# An antibody Fv against a peptidase S24/S26 domain protein

The starting design was an antibody Fv, modelled against the loops and short stretches of strand on one face of a Peptidase S24/S26A/S26B/S26C domain-containing protein from a Chitinophagaceae bacterium. Every structure and every effect on binding described here came from computation, not from experiment.

Target sequence: MLINLAFKMPAMNQISEIAHTVNRELATGNSSTRLLKMNGSSMVADGIKDGDILIVEENFKEVNGKIILARLEGMLLVRRMELQGRRMRLLSGGNYFAPLEVDPYADFKILGIVQFVMHPL

Starting design: VH: EVQLVQSGAEVKKPGESLRISCKGSGYIFTDYVISWVRQMPGKGLEWMGRINPFISNTNYSPSFQGHVTLSADKSISTAYLQWSSLKASDTAIYYCARGRTTRSGAKFSWGQGTLVTVSS VL: DIQMTQSPSSLSASVGDRVTITCRASQSINNRLNWYQQKPGKAPKLLIYAASNLASGVPSRFSGRLSGTDFTLTISSLQPEDFATYYCQQLYDDPDTFGQGTKVEIK

Co-folded model of the target and the binder:
Amino acid sequence: MLINLAFKMPAMNQISEIAHTVNRELATGNSSTRLLKMNGSSMVADGIKDGDILIVEENFKEVNGKIILARLEGMLLVRRMELQGRRMRLLSGGNYFAPLEVDPYADFKILGIVQFVMHPL
Amino acid sequence: EVQLVQSGAEVKKPGESLRISCKGSGYIFTDYVISWVRQMPGKGLEWMGRINPFISNTNYSPSFQGHVTLSADKSISTAYLQWSSLKASDTAIYYCARGRTTRSGAKFSWGQGTLVTVSS
Amino acid sequence: DIQMTQSPSSLSASVGDRVTITCRASQSINNRLNWYQQKPGKAPKLLIYAASNLASGVPSRFSGRLSGTDFTLTISSLQPEDFATYYCQQLYDDPDTFGQGTKVEIK
């Protein structure tokens, strides 16, 4: 149920797209970088598969057009950010999900930018 | 307790610069947008603009675009409203307000206001 | 810009009266409208959000309703502490425009 924000929000039975945090700070040598495991296929068209390791930069400036890790109404999402004036949209790879339009007053936080993806073999 | 504490009253002359502040406490500052609202003497409320202090995204009312600047210093949980050149018509009370609407309700809190008087 | 036409600009009423204040939006804004109360010398206070939802701690005599682009704030039984100015604000699109306000005076 979406109070005041009833746009193209995901279904209420949300599934977090991050299964667990992989503590691999040493892999990058940067304390503002996190390794997280992707859970789901929403970004396959952008080259991120279920089970991939995401290298996420938490110290960021530019978000528009980037693939971000975000929390929206308690749900962790990996999406491409589209910011144009007031409009903030979260885009999945291809058309896996409809675009999410995020209201400026929503419970929304960008946690970091996905810089690289490691595909376990 | 959530508080938005604004800087004190100001008396200025036309053409002077001014920056007033709005310090948030009792909540995670970067989790809420901050709006600025003008109230001229005896008049209603006017929306001036909004800043997202986490990403420094700003949106201005066309009436204030180019006349004021919104900024924030998230390290000290403070938002700013700034004029490079005040006009007598800038005499007003200025409020900051934080707002969020969630599934379970809305949280809108206002600072106490800052009186700015601009006169010769 | 979305215009919010608020009426009346002022009214006088007695304790116990039913008071209705109206805001009309110049275009559809869905339910993206807040109502505020402002007492002299004080910051505004949220009464109603999303057109019809009572904010936390607000007495149940306050209610909000929408029909198309017409929004109403109703005080079912006016109390002495309800002497104030009331504003609507749309939050649908920038600028987040306020109505011009309604001053409620208690006789």

Residues are numbered sequentially along each chain, not by an antibody scheme.

Target Tyr105 lay among heavy-chain Val33, Arg50 and Phe108 and light-chain Leu91, and was hydrogen-bonded to light-chain Asp96. Light-chain Asp94 and Asp96 formed salt bridges with target Arg86. Heavy-chain Phe54 rested against target Phe60, Lys109 and Ile110, while heavy-chain Asp31 paired with that lysine.

## 1. Heavy-chain Arg103 to phenylalanine

Phenylalanine in place of heavy-chain Arg103 was a predicted loser for binding. The arginine, in CDR-H3, had only grazed target Glu73, yet the variant could not be placed reliably on the target. So light a contact did not explain the loss, and the parent was kept.

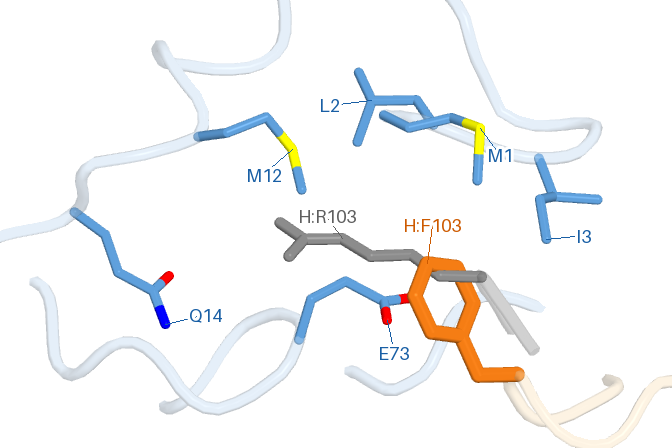
Phenylalanine (orange) in place of heavy-chain Arg103 (gray), overlaid on the parent's pose, with target residues including Ile3, Met12 and Glu73 in blue. Dashes in these pictures mark polar contacts in a single prediction; the text goes by what most predictions agree on, which may be fewer bonds.

## 2. Heavy-chain Arg50 to phenylalanine

Modelled with the target, the variant with phenylalanine in place of heavy-chain Arg50 seemed a weaker binder. The CDR-H2 arginine had lain against target Pro104 and Tyr105, close to the like charge of target Arg86. Removing that charge might have eased repulsion, but no dependable pose emerged. The arginine's fit was perhaps worth more than its electrostatic cost, and it stayed.

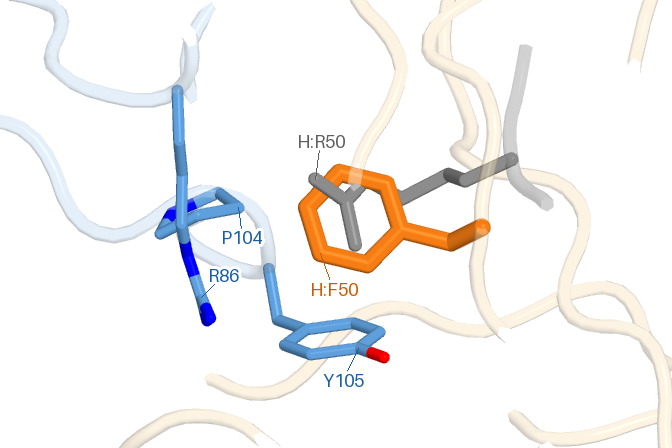
Phenylalanine in place of heavy-chain Arg50, with target Arg86, Pro104 and Tyr105.

## 3. Heavy-chain Arg103 to leucine

Engineering leucine in place of heavy-chain Arg103 gave the target what was predicted to be a looser partner. The arginine's glancing contact with target Glu73 again gave way to an uncertain pose, and the mutation was dropped. Since aromatic and aliphatic replacements both fared badly, the loop may have benefited from a charged or polar residue here.

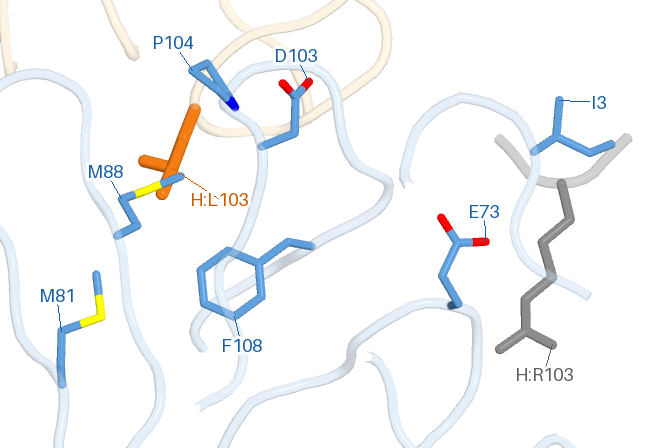
Leucine in place of heavy-chain Arg103, overlaid on the parent's pose, with target residues including Ile3, Glu73 and Asp103.

## 4. Heavy-chain Phe54 to glutamine

For this binder, glutamine in place of heavy-chain Phe54 helped predicted binding. The CDR-H2 ring had touched target Phe60, Lys109 and Ile110. Glutamine kept the packing with Phe60 and Ile110 and added a hydrogen bond to the Ile110 backbone, which a phenyl ring cannot offer. Elsewhere, heavy-chain Thr30 gained a hydrogen bond to target Lys109, and heavy-chain Arg100 met target Ala106. Satisfying the target's backbone plausibly contributed to the gain, and this variant became the parent.

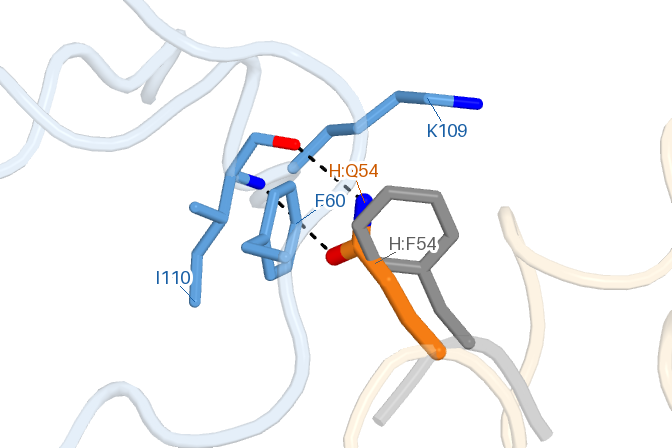
Glutamine in place of heavy-chain Phe54, with target Phe60, Lys109 and Ile110.

## 5. Heavy-chain Val33 and Asn57, light-chain Asp93

With proline in place of heavy-chain Val33, aspartate in place of heavy-chain Asn57 and asparagine in place of light-chain Asp93, the Fv was computed to be an inferior binder. Proline preserved valine's contact with target Tyr105, but position 57 let go of target Leu83, and position 93 no longer brushed target Arg86. Hydrogen bonds from heavy-chain Thr30 to target Lys109 and from the light-chain Leu91 backbone to target Arg86 also disappeared. No single mutation could be blamed, and all were discarded.

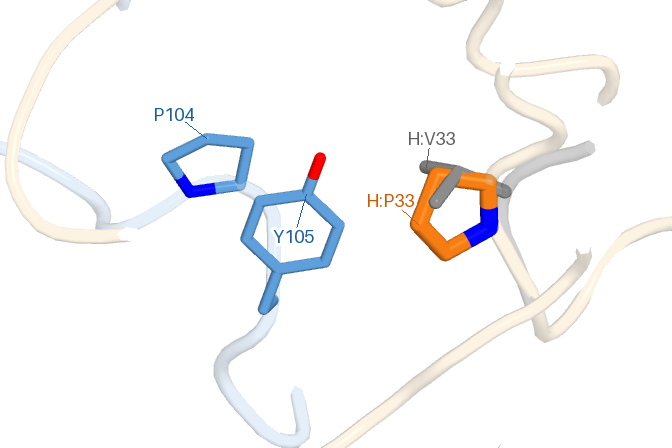
Proline in place of heavy-chain Val33, with target Pro104 and Tyr105.

## 6. Heavy-chain Phe108 to alanine

Alanine in place of heavy-chain Phe108 counted as a loss for predicted binding. The CDR-H3 ring had pressed against target Tyr105, whereas alanine made no lasting contact. The light-chain Asp94 backbone gained a hydrogen bond to target Arg86, but the heavy-chain Thr30 and Arg100 contacts acquired in step 4 were lost. Truncation probably removed one wall of the pocket around the tyrosine, and the phenylalanine was retained.

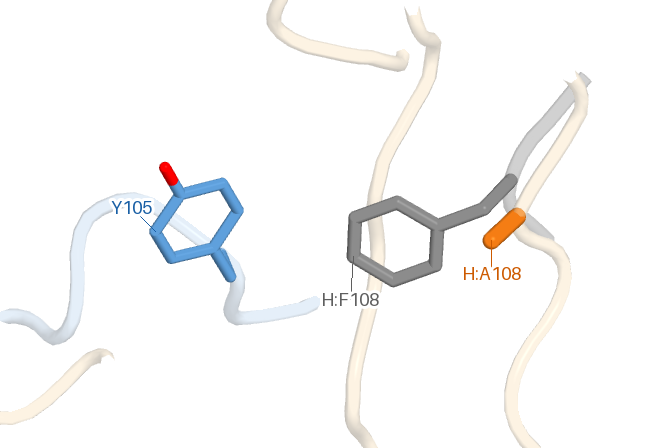
Alanine in place of heavy-chain Phe108, with target Tyr105.

## 7. Light-chain Asp93 to tyrosine

The variant with tyrosine in place of light-chain Asp93 seemed, in the model, no different as a binder. The CDR-L3 aspartate had scarcely reached target Arg86, and tyrosine found no stable partner. That arginine lost its salt bridge to light-chain Asp94 and its hydrogen bond to light-chain Leu91, but it met heavy-chain Asn59 and no longer lay near the like charge of heavy-chain Arg50. These changes may have cancelled, and the parent stood.

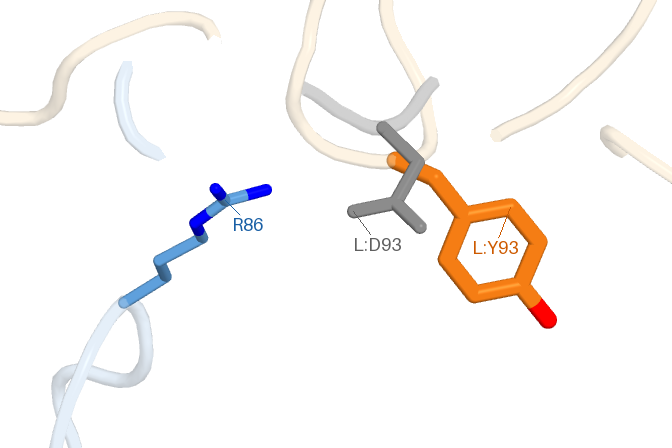
Tyrosine in place of light-chain Asp93, with target Arg86.

## 8. Heavy-chain Ile28 to tyrosine

Introducing tyrosine in place of heavy-chain Ile28 left the Fv, by prediction, an essentially unchanged partner. The CDR-H1 isoleucine had only skimmed target Lys109, and the tyrosine made no persistent contact, as might be expected at the rim of an interface. Heavy-chain Thr30 lost its hydrogen bond to that lysine without evident cost. The mutation was not carried forward.

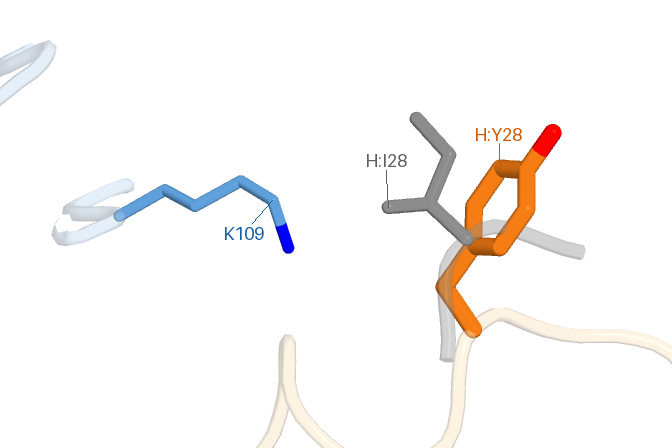
Tyrosine in place of heavy-chain Ile28, with target Lys109.

## 9. Heavy-chain Asp31, light-chain Asp94 and Asp96

Together, glutamate in place of heavy-chain Asp31, histidine in place of light-chain Asp94 and glutamate in place of light-chain Asp96 severely hindered predicted binding. The heavy-chain aspartate had paired with target Lys109 and the light-chain aspartates with target Arg86, with Asp96 also bonding to target Tyr105. The variant had no trustworthy pose and was rejected. Histidine removed a negative charge, and each glutamate extended one by a methylene group. Either change could have upset closely fitted salt bridges, but their effects were not separated.

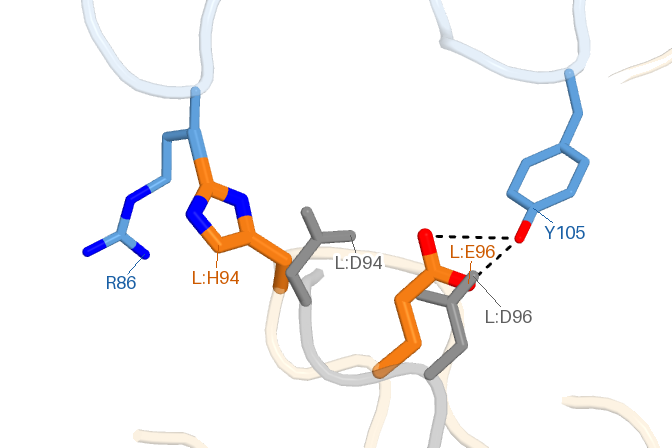
Glutamate in place of light-chain Asp96 and histidine in place of light-chain Asp94, with target Arg86 and Tyr105.

## 10. Heavy-chain Gln54 to leucine

Leucine in place of heavy-chain Gln54 was a loser for predicted binding by a wide margin. Glutamine had touched target Phe60 and Ile110 and bonded to the Ile110 backbone; with leucine, the complex could not be modelled with confidence. The missing hydrogen bond was probably only part of the reason, since phenylalanine had held a pose without it. Leucine's branched shape may also have fitted poorly. Glutamine stayed.

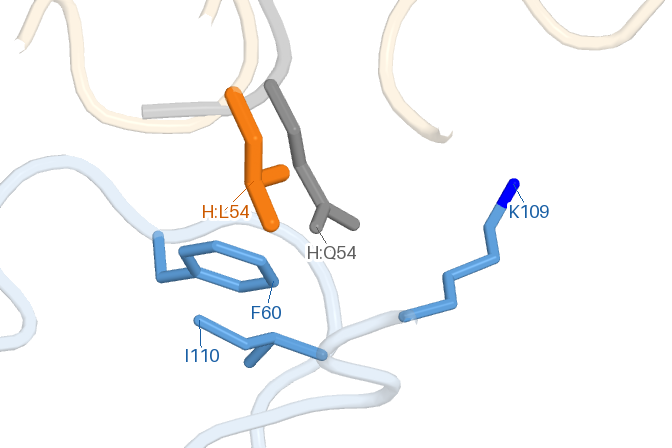
Leucine in place of heavy-chain Gln54, overlaid on the parent's pose, with target Phe60, Lys109 and Ile110.

## 11. Heavy-chain Gly99 to methionine

Modelled in the complex, the variant with methionine in place of heavy-chain Gly99 appeared a stronger binder. This CDR-H3 glycine had hardly met target Tyr105, whereas methionine packed against it. The flexible, nonpolar side chain probably filled spare room beside the ring, and the variant became the parent.

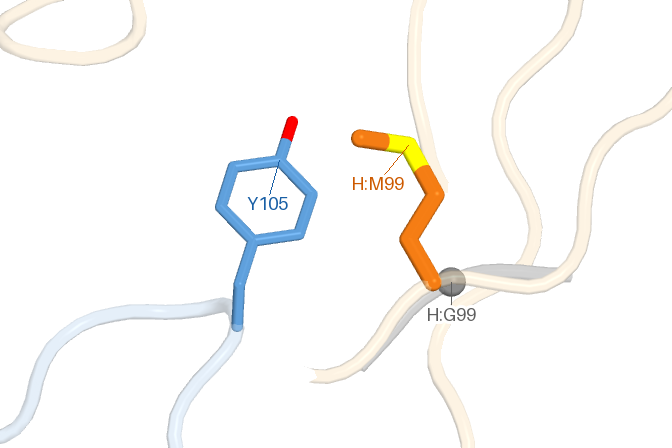
Methionine in place of heavy-chain Gly99, with target Tyr105.

## 12. Heavy-chain Gln54, Asn59 and Met99

A heavy chain given asparagine in place of Gln54 and tryptophan in place of both Asn59 and Met99 made a partner of about the same predicted strength. Asparagine kept the bond to the target Ile110 backbone while exchanging target Phe60 for Lys109. Trp59 turned faint contacts into a hydrogen bond to the target Gly85 backbone and packing with target Arg86, and Trp99 still lay against target Tyr105.

Heavy-chain Asp31 also paired with target Arg71 and heavy-chain Ile55 reached target Ile110, but heavy-chain Arg50 lost a hydrogen bond to target Tyr105. The added contacts brought no net benefit, and the parent was kept.

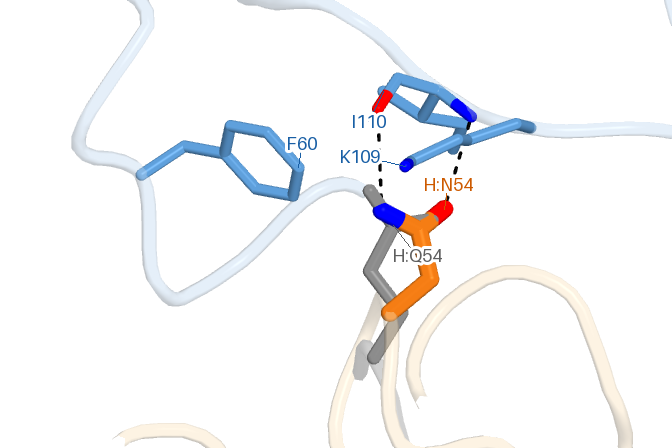
Asparagine in place of heavy-chain Gln54, with target Phe60, Lys109 and Ile110.

## 13. Heavy-chain Asn57 to phenylalanine

With phenylalanine engineered in place of heavy-chain Asn57, the target was predicted to find the Fv a tighter partner. In this parent the CDR-H2 asparagine had no consistent contact, whereas the ring lay across target Leu83, Arg86, Arg87 and Met88. Leucine, methionine and the aliphatic parts of arginine offer a nonpolar surface, and covering it probably drove the gain. Heavy-chain Ile55 also met target Ile110 and heavy-chain Asn59 bonded to the target Arg86 backbone, although heavy-chain Gln54 left target Phe60. The mutation was carried forward.

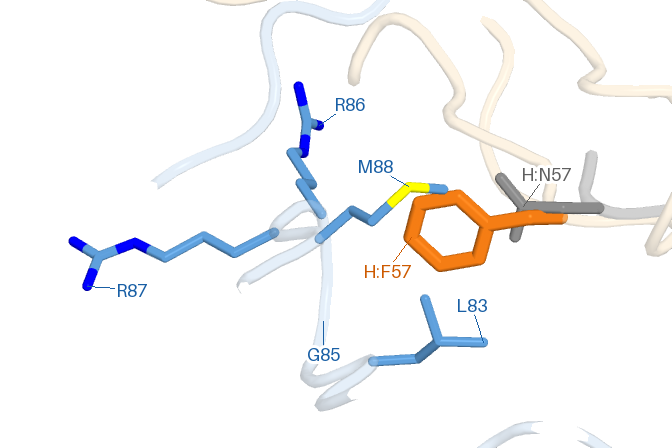
Phenylalanine in place of heavy-chain Asn57, with target Leu83, Gly85, Arg86, Arg87 and Met88.

## 14. Heavy-chain Phe57 to tryptophan

For this binder, tryptophan in place of heavy-chain Phe57 was computed to be binding-neutral. The indole covered the same patch and added a hydrogen bond to the target Gly85 backbone, while heavy-chain Asn59 switched its bond from target Arg86 to Gly85. The smaller ring had apparently captured most of what the patch offered, and phenylalanine remained.

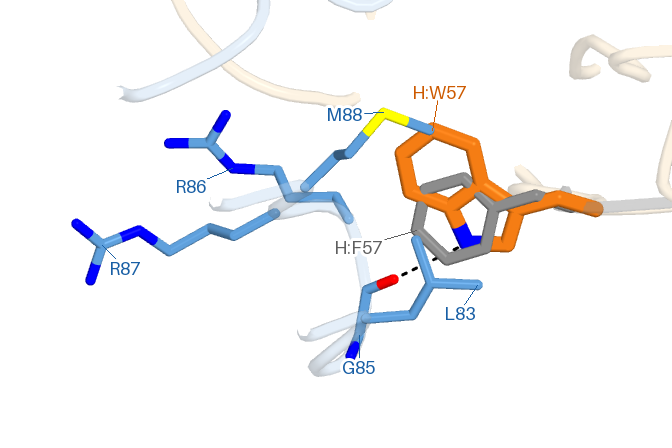
Tryptophan in place of heavy-chain Phe57, with target Leu83, Gly85, Arg86, Arg87 and Met88.

## 15. Heavy-chain Thr102 to histidine

With histidine installed in place of heavy-chain Thr102, the Fv was predicted to be an equivalent binder. The CDR-H3 threonine had rested against target Glu73 and Asp107, while histidine merely grazed Glu73. That packing therefore seemed to contribute little, and the parent was unchanged.

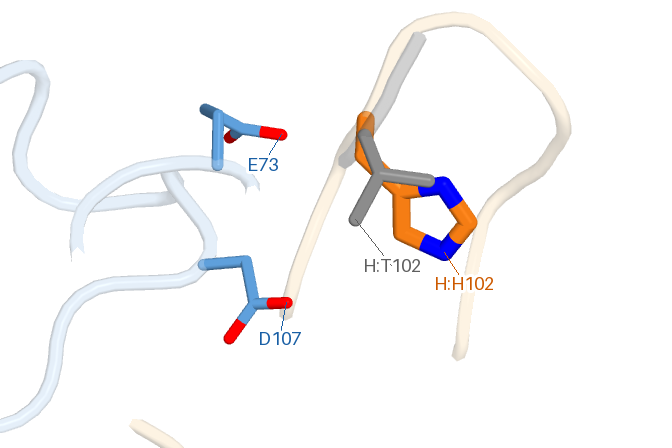
Histidine in place of heavy-chain Thr102, with target Glu73 and Asp107.

## 16. Heavy-chain Val33 and Thr101, light-chain Ala51

Threonine in place of heavy-chain Val33, leucine in place of heavy-chain Thr101 and aspartate in place of light-chain Ala51 made a winning combination for predicted binding. Threonine, shaped like valine but bearing a hydroxyl, stayed against target Tyr105 and added a hydrogen bond to the target Pro104 backbone. Position 101 kept its backbone-to-backbone bond with target Tyr105, and position 51 had no lasting contact before or after.

The target's N-terminal segment also engaged CDR-L1: light-chain Asn30 touched target Ala6, and light-chain Asn31 bonded to the backbone of target Asn4 and Ala6. No mutation could be credited alone, and all three passed into the parent.

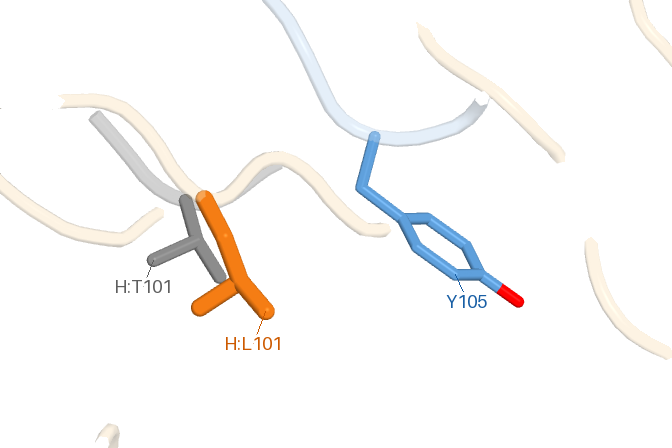
Leucine in place of heavy-chain Thr101, with the earlier binder overlaid on the new pose and target Tyr105 shown.

## 17. Heavy-chain Thr30 to alanine

The modelled variant with alanine in place of heavy-chain Thr30 seemed to bind much as its parent did. The CDR-H1 hydrogen bond to target Lys109 vanished with the hydroxyl, while heavy-chain Asp31 gained packing against that lysine and light-chain Asn30 lost touch with target Ala6. As in step 8, the hydrogen bond appeared dispensable. The mutation was not adopted.

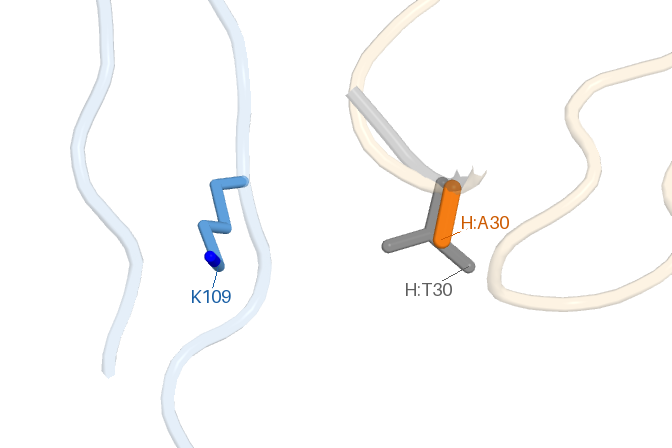
Alanine in place of heavy-chain Thr30, with target Lys109.

## The resulting design

The best design came from step 16: VH: EVQLVQSGAEVKKPGESLRISCKGSGYIFTDYTISWVRQMPGKGLEWMGRINPQISFTNYSPSFQGHVTLSADKSISTAYLQWSSLKASDTAIYYCARMRLTRSGAKFSWGQGTLVTVSS VL: DIQMTQSPSSLSASVGDRVTITCRASQSINNRLNWYQQKPGKAPKLLIYADSNLASGVPSRFSGRLSGTDFTLTISSLQPEDFATYYCQQLYDDPDTFGQGTKVEIK

It differed from the start by heavy-chain Thr33, Gln54, Phe57, Met99 and Leu101 and light-chain Asp51. Its predicted binding was far better than that of the starting design, and its interface was modelled with confidence.

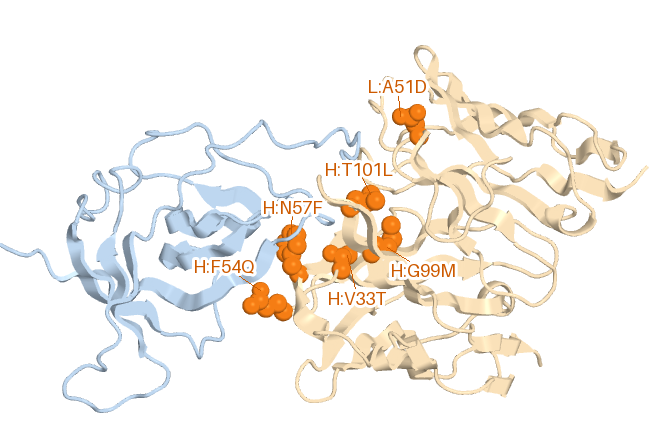
The whole final complex, with the target pale blue, the binder pale orange and the side chains that differ from the start as orange spheres.

## What this target wanted from a binder

The predictions favored a well-filled pocket around target Tyr105, with bulky nonpolar side chains at heavy-chain positions 99 and 108, and with heavy-chain Ser35 and Arg50 and light-chain Asp96 supplying hydrogen bonds. In CDR-H2, they favored an aromatic ring at position 57, over target Leu83 and Met88, and an amide at position 54 that could reach the target Ile110 backbone. Heavy-chain Thr33 and Leu101 and light-chain Asp51 were supported only as a set. Salt bridges flanked the pocket, joining heavy-chain Asp31 and Arg100 and light-chain Arg32 to target Lys109, Asp107 and Asp103, respectively.

The changes tried at heavy-chain positions 28, 30 and 102, and tyrosine at light-chain position 93, made little predicted difference. The predictions argued against hydrophobic replacements for heavy-chain Arg50 or Arg103 and against truncating heavy-chain Phe108. They argued most strongly against leucine at heavy-chain position 54, and against altering heavy-chain Asp31 and light-chain Asp94 and Asp96 together.